# Tuning a minibinder against a cysteine hydrolase

The target is a cysteine hydrolase from Paenibacillaceae, possibly one domain of a larger protein. Its site spans helices and loops, mixing acidic side chains with nonpolar patches. The binder has 64 residues, forming two helices joined by a loop.

Target sequence: MTTSANAALVIIDAQVAMFTYEGMKLHDEEAVLERLAGLANRARAAGTPVVFIQHTSHDGDEFQEGSDTWELHPALGVIGGDIVVRKPTCDAFHETDLHDILQERNVGNLVIAGMQTDFCVDTTSRRAFSLGYDTVLVRDAHSTFDRGQLTAAQIVAHHNSVLGSSFVRLLSADDIVF

Starting binder: SSLSSEEKIERATRRFERRQRKYLRDAEIILKNGVPNMEEALEKVLKLMRKEYRRYVAEVKRLQ

Predicted complex (target, then binder):
Amino acid sequence: MTTSANAALVIIDAQVAMFTYEGMKLHDEEAVLERLAGLANRARAAGTPVVFIQHTSHDGDEFQEGSDTWELHPALGVIGGDIVVRKPTCDAFHETDLHDILQERNVGNLVIAGMQTDFCVDTTSRRAFSLGYDTVLVRDAHSTFDRGQLTAAQIVAHHNSVLGSSFVRLLSADDIVF
Amino acid sequence: SSLSSEEKIERATRRFERRQRKYLRDAEIILKNGVPNMEEALEKVLKLMRKEYRRYVAEVKRLQ
């Protein structure tokens, strides 16, 4: 591989469970899902690897391997050419093949989106920085739920501010070019 | 309980309707974006809708 700017799109935990909790809704849920699907389509069209991170548990919860809620969301249109990486923790690199998969493809640039802003997106973005990736966080294509005294909108804005100051570059979904 | 059978059924019906509307919006997103495997994606949404319908029917039967 001769290009120094190989990129990959990493969509974290965009699984049915995130969209089906009773009484809880992701901030900007419909728009975020639409942006995730659009990013995946644009990456595929450009020949950029699309990596779906799939949180996987064996605890009988909503992320239980094989359950309907564990499945990647149908709107993502996952195909055989896409990469799926299952992870047991918030850090998509921890105890997974993700780093090896990216290195085999000479990827040095990551575009990160998905759920949840203050868990897996936060953890994985910081880890990607520490591993030496040039990381873009898609500022309007990650989301979470209300937590304690903070609204989901406040959490998204806060994490964009913090992560964008030291760990990632911020771009909107519309500004991403693959 | 503090809710009648009829009130519990009404709550279950509203919940079912909310979930079906959400799945219909998911189908709209699939159609709008034109994902590579559209028919397969729509079938997965339909499968989720059918499972929710079966859950709803079972719940109503239990409450009657």

Every structure and outcome here is a computed prediction, not a measurement. Changes always refer to the binder. Each variant is built on and compared with the reference, meaning the best design so far, initially the starting binder.

## Variant 1

Q: Binder Asp26 hydrogen-bonds to target His73, Lys44 rests on target Pro74, and Lys51 forms a salt bridge with target Asp68. Are p.Asp26Gln, p.Lys44Trp and p.Lys51His together likely to gain or lose affinity?

A: They are predicted to lose a great deal. The binder cannot be placed reliably, so its new contacts are unknown. Tryptophan's bulk and the lost charge pairing are possible causes.

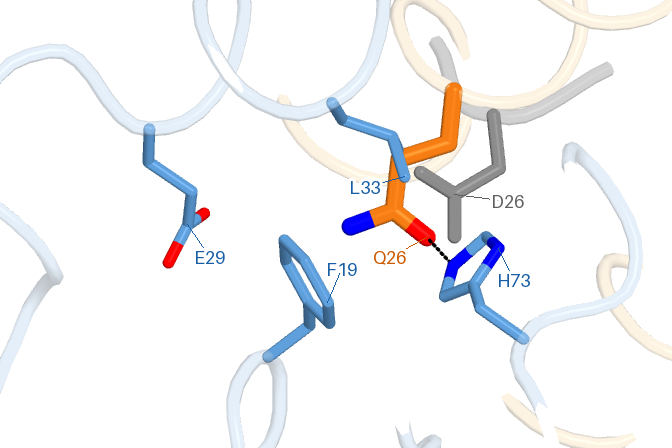
p.Asp26Gln near target Phe19, Glu29, Leu33 and His73, with the old side chain gray, the new one orange and target residues blue. Only one of the repeated predictions is pictured each time, with dashes for its possible hydrogen bonds; the discussion ignores those that don't recur across predictions.

## Variant 2

Q: Binder Arg19 bonds to the backbone of target Thr20 and pairs with target Glu22, while Lys51 pairs with target Asp68. Do p.Arg19Ser and p.Lys51Asn weaken or strengthen predicted binding?

A: Neither; it is about steady, and the reference stays. Ser19 makes no lasting contact, but Asn51 hydrogen-bonds to target Asp68. Binder Lys47 gains a salt bridge there, perhaps compensating.

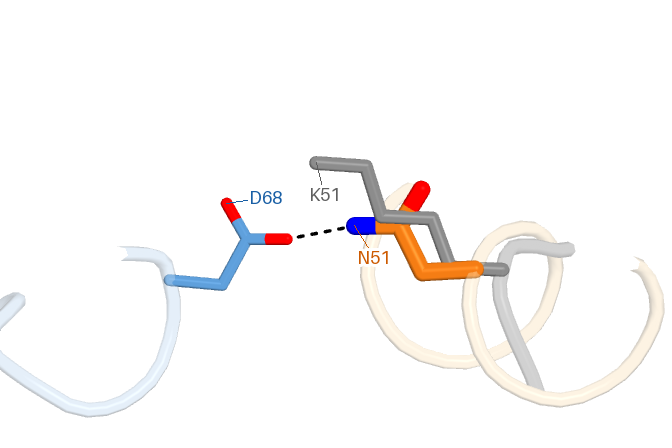
p.Lys51Asn beside target Asp68.

## Variant 3

Q: Binder Gly34, in the loop, grazes target Asn41, and Leu48 sits against target Val16. Might p.Gly34Ile and p.Leu48Ile make a weaker binder?

A: Yes, a far weaker one is predicted, with no dependable bound arrangement. The loop may need glycine's flexibility, or isoleucine's branching near the backbone may suit the second helix poorly.

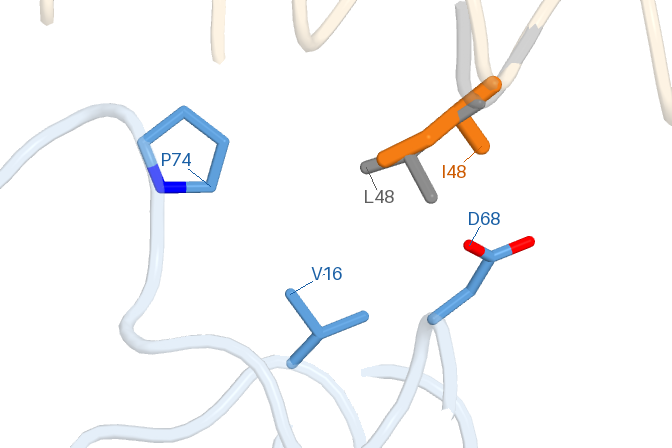
p.Leu48Ile with target Val16, Asp68 and Pro74.

## Variant 4

Q: In the binder's first helix, Arg18 pairs with target Glu22, and Arg25 lies near the like-charged target Lys25. Is p.Arg18Val with p.Arg25Lys an upgrade for binding?

A: No, the prediction is a sideways move, and neither is kept. Binder Lys25 leans on target Glu30, Val18 disengages, and Lys22 loses its bridge to target Glu29. Binder Arg15 now pairs with target Glu22, possibly offsetting the losses.

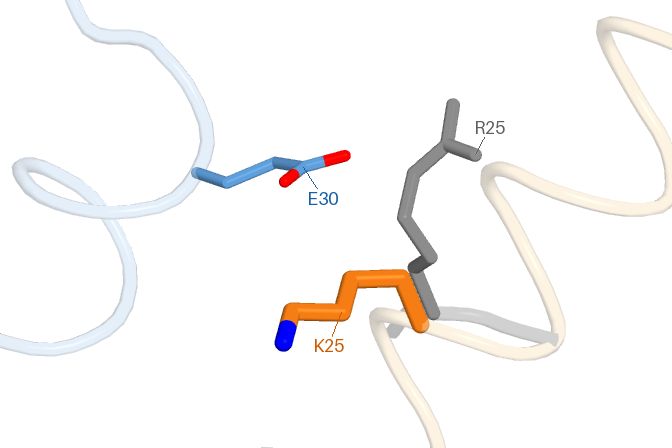
p.Arg25Lys beside target Glu30.

## Variant 5

Q: Binder Lys32 forms a salt bridge with target Glu34, and Leu48 touches target Val16. With p.Lys32Tyr and p.Leu48Val, does the binder hold on as well as before?

A: No, it is expected to hold on much less well, and its position becomes uncertain. Tyrosine lacks the positive charge and valine has less reach; either could matter.

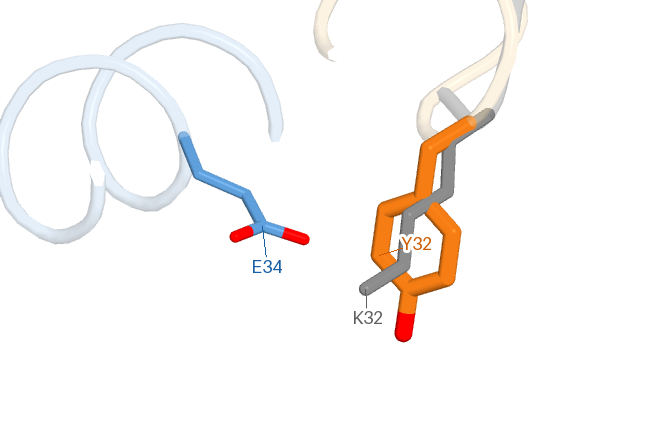
p.Lys32Tyr beside target Glu34.

## Variant 6

Q: Binder Lys22 bonds to target Phe19 and Glu29, Ile29 lies against target Leu33 and Glu34, and the Asn33 backbone bonds to target Asn41. Is affinity likely to rise or fall with p.Lys22His, p.Ile29Trp and p.Asn33His?

A: It is predicted to fall steeply. No trustworthy complex emerges to explain why, though the new rings may crowd this face of the first helix.

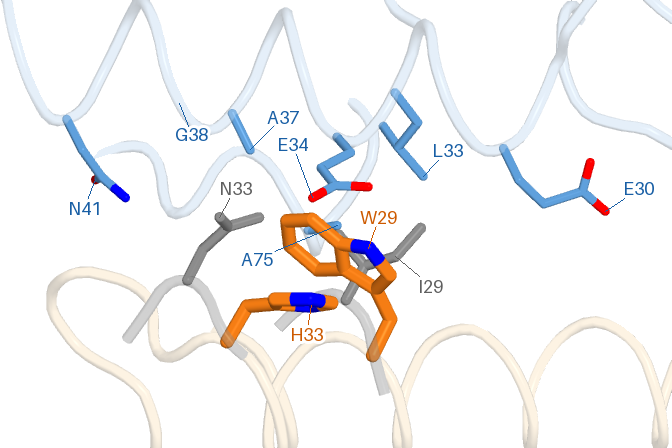
p.Ile29Trp and p.Asn33His near target Leu33, Glu34, Ala37 and Asn41.

## Variant 7

Q: Binder Arg18 pairs with target Glu22, and Ile29 covers target Leu33 and Glu34. Do p.Arg18Lys and p.Ile29Arg weaken or strengthen binding?

A: They greatly weaken predicted binding, leaving the placement unresolved. Lysine preserves the charge at position 18, so a charged arginine against nonpolar target Leu33 seems the likelier problem, although it is not tested alone.

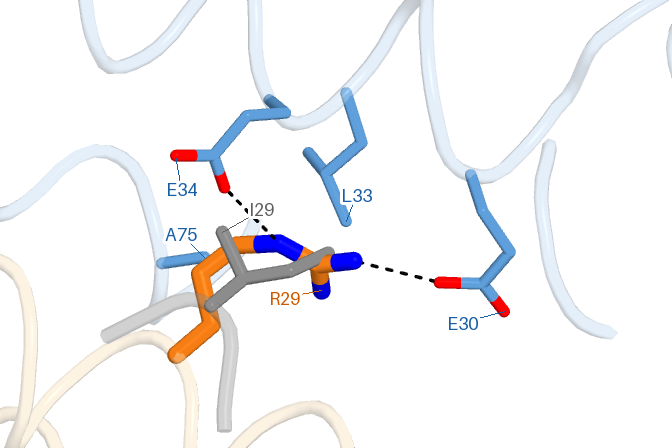
p.Ile29Arg with target Glu30, Leu33, Glu34 and Ala75.

## Variant 8

Q: Binder Arg25 sits near target Lys25, and Asp26 hydrogen-bonds to target His73. Would p.Arg25Lys and p.Asp26Ala make this a weaker binder?

A: Not weaker; it is predicted to be far stronger, and becomes the reference. Binder Lys25 meets target Glu30, while Ala26 only brushes target His73. Binder Tyr23, Gly34 and Pro36 gain contacts with target Thr20, Asn41 and Gly77, respectively.

Small, helix-friendly alanine may let the helix settle without burying a charge. Variant 4 included p.Arg25Lys without a gain, which points toward alanine but does not isolate it.

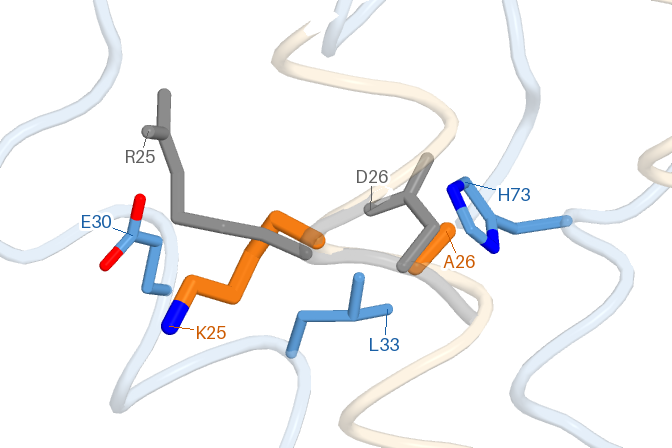
p.Asp26Ala and p.Arg25Lys with target Glu30, Leu33 and His73.

## Variant 9

Q: Binder Ile29 contacts target Leu33 and Glu34, and the loop's Val35 rests on target Gly77. Do p.Ile29Val and p.Val35Asn improve on the reference?

A: No, they are a predicted downgrade. Val29 touches target Glu34 and Ala75 but misses target Leu33. Asn35 hydrogen-bonds to target Asn41 and Ala75, while binder Gly34 and Pro36 lose contacts. The new polar bonds apparently cannot replace the nonpolar fit.

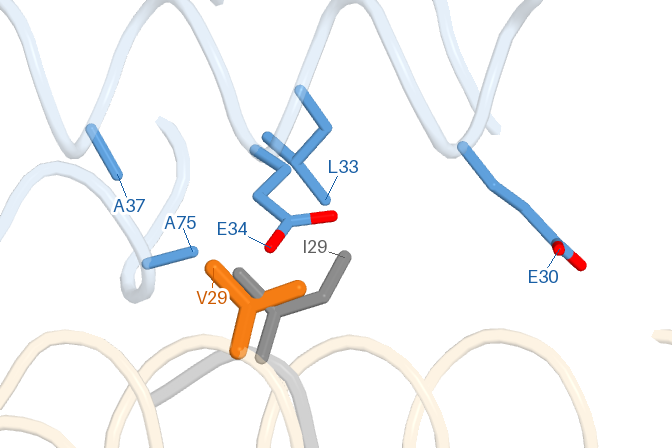
p.Ile29Val near target Leu33, Glu34 and Ala75.

## Variant 10

Q: In the binder's second helix, Ala41 skims target Pro74, and Glu43 has no regular target partner. Does the binder hold on as well with p.Ala41Asn and p.Glu43Gly?

A: No, its modelled hold is far poorer. Binder Asn41 presses on target Pro74 and Gly43 stays free, but Gly34 and Leu48 lose contacts. Glycine may destabilize the helix, which could matter even away from the interface.

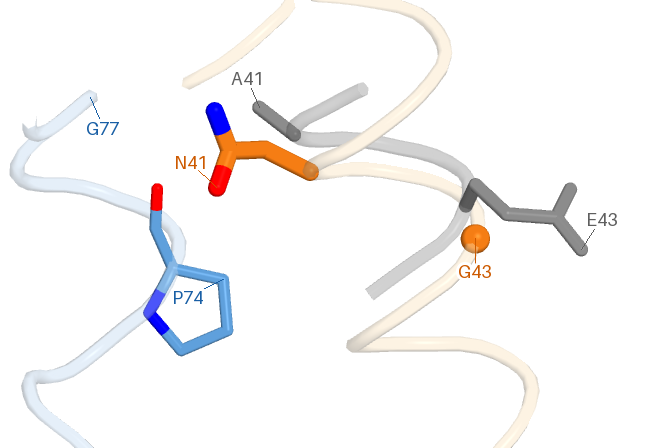
p.Ala41Asn and p.Glu43Gly with target Pro74 and Gly77.

## Variant 11

Q: Binder Glu6 lies off the interface, Arg19 bonds to target Thr20 and Glu22, and Ala41 grazes target Pro74. Are p.Glu6Pro, p.Arg19Lys and p.Ala41Asn likely to add or cost affinity?

A: They are expected to cost affinity. Pro6 stays unengaged, Lys19 scarcely reaches arginine's partners, and binder Asn41 meets target Pro74. Binder Gly34 and Leu48 again lose contacts. Proline may disturb the first helix, but the cause cannot be singled out.

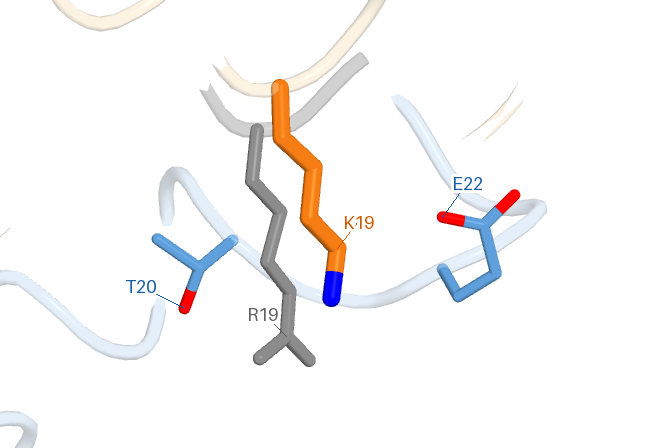
p.Arg19Lys beside target Thr20 and Glu22.

## Variant 12

Q: Binder Arg18 pairs with target Glu22, Asn33 hydrogen-bonds to target Glu34 and Asn41, and Arg54 has no stable target contact. Do p.Arg18Glu, p.Asn33Val and p.Arg54Glu weaken or strengthen binding?

A: They strengthen predicted binding, and all three enter the reference. Val33 nestles against target Ala37 and Asn41, keeping its backbone bond to the latter. Glu18 skims target Gly23 and Met24, and Glu54 remains free. Binder Arg11 and Arg15 replace Arg18 and Arg19 in pairing with target Glu22. Both the nonpolar packing and the rearranged charges may contribute.

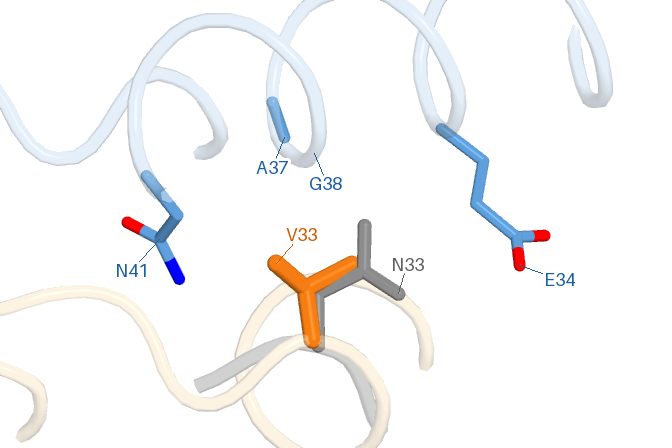
p.Asn33Val with target Glu34, Ala37, Gly38 and Asn41.

## Variant 13

Q: Binder Arg11 pairs with target Glu22, and Arg19 bonds to the backbone of target Thr20. Could p.Arg11Glu and p.Arg19Lys leave the binder weaker?

A: Not weaker, just about equivalent in the prediction, so the reference stands. Glu11 lets go, and Lys19 only brushes target Thr20. Binder Arg15 still pairs with target Glu22, which may suffice.

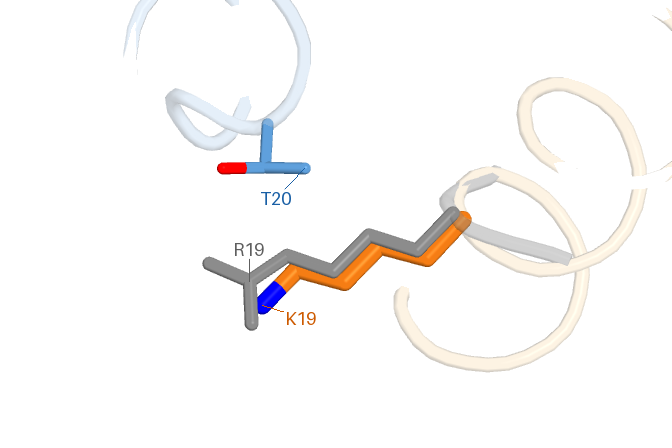
p.Arg19Lys beside target Thr20.

## Variant 14

Q: Binder Val35 rests on target Gly77, and Leu48 now lies against target Asp68 and Pro74. Is p.Val35Gln with p.Leu48Glu an upgrade for binding?

A: No, it is a large computed downgrade. Gln35 hydrogen-bonds to target Arg44 and the backbone of target Ala37, Ala75 and Leu76, but its loop neighbors lose contacts. Glu48 sits near target Asp68, so charge repulsion plausibly adds to the damage.

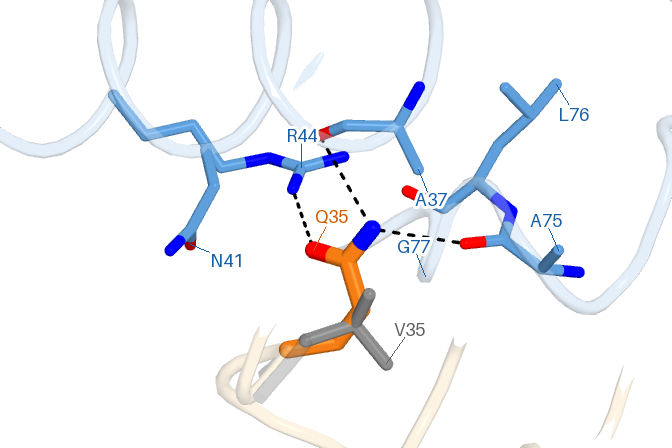
p.Val35Gln among target Ala37, Arg44, Ala75, Leu76 and Gly77.

## Variant 15

Q: Binder Lys22 bonds to the backbone of target Phe19 and Met24 and pairs with target Glu29; Ala26 grazes target His73 and Ala75. Does the grip hold up with p.Lys22Phe and p.Ala26His?

A: No, the predicted grip is weaker. Phe22 leans on target Lys25. His26 contacts target Phe19 and Leu33 and hydrogen-bonds to target His73, while Val33 loses its backbone bond. Losing lysine's polar anchoring, or adding bulk at position 26, may outweigh the new contacts.

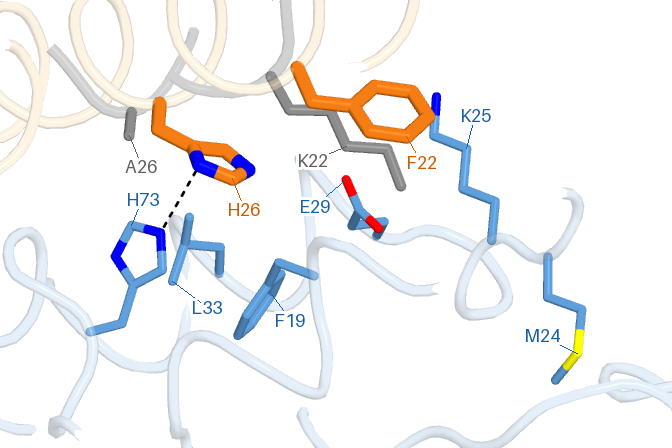
p.Ala26His and p.Lys22Phe near target Phe19, Lys25, Glu29 and His73.

## Variant 16

Q: Binder Ala41 lightly touches target Pro74, and Leu63 lies outside the interface. Is a gain or loss of affinity likely with p.Ala41Asn and p.Leu63Ile?

A: Likely neither; predicted affinity holds, and the reference is unchanged. Binder Asn41 rests on target Pro74, and Ile63 stays free. Asparagine seems tolerable here, casting suspicion on its companion changes in variants 10 and 11.

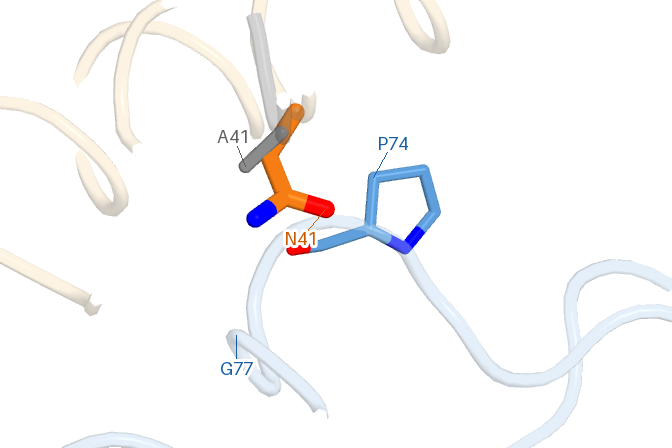
p.Ala41Asn beside target Pro74 and Gly77.

## Variant 17

Q: Binder Glu18 skims target Gly23 and Met24, Val35 meets target Gly77, and Pro36 fits against target Arg44 and Ile79. Do p.Glu18Asn, p.Val35Thr and p.Pro36Gly weaken or strengthen binding?

A: They weaken modelled binding. Asn18 disengages, Thr35 bonds to the backbone of target Ala75, and Gly36 makes only glancing contact. The salt bridges to target Glu22 also disappear. Removing proline's ring may cost the loop both packing and rigidity.

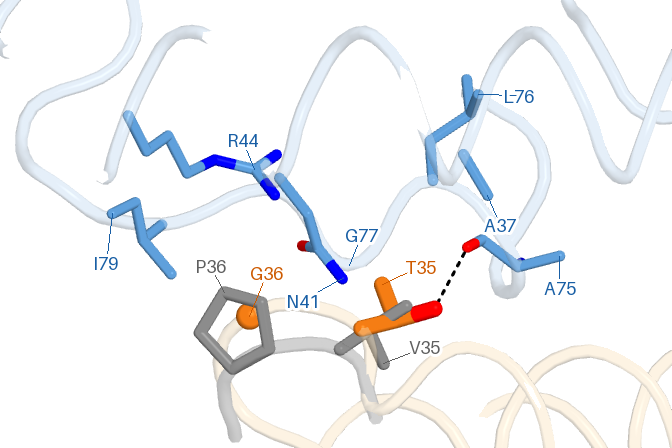
p.Val35Thr and p.Pro36Gly near target Arg44, Ala75, Gly77 and Ile79.

## What this target wants

The best design is variant 12, predicted to bind far better than the start, with a confidently modelled interface. It carries p.Arg18Glu, p.Arg25Lys, p.Asp26Ala, p.Asn33Val and p.Arg54Glu.

Final binder: SSLSSEEKIERATRRFEERQRKYLKAAEIILKVGVPNMEEALEKVLKLMRKEYERYVAEVKRLQ

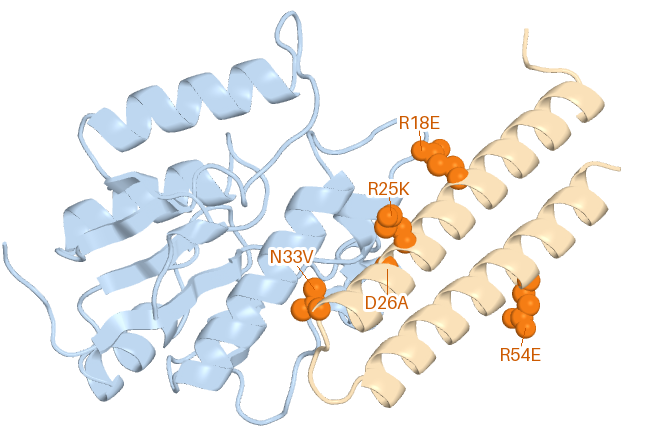
The whole final complex, with the target pale blue, the binder pale orange and side chains that differ from the start as orange spheres.

Because the changes come in groups, preferences at single positions are inferences. Along the binder's first helix, the predictions favor a compact nonpolar face: small Ala26 near target His73, Ile29 on target Leu33, Ile30 on target Ala75, and Val33 on target Ala37. In the loop they favor flexible Gly34, nonpolar Val35 and rigid Pro36, and in the second helix Lys44, Val45 and Leu48 around target Pro74.

Positive side chains complement the surrounding acids: binder Arg15 at target Glu22, Lys22 at target Glu29, Lys32 at target Glu34, and Lys51 and Arg55 at target Asp68. The outer pairings appear replaceable when a neighbor can step in.

The predictions argue against bulk at binder position 26, replacing Ile29 or Leu48, an acid facing target Asp68, glycine within the second helix, and trading the loop's close packing for extra hydrogen bonds.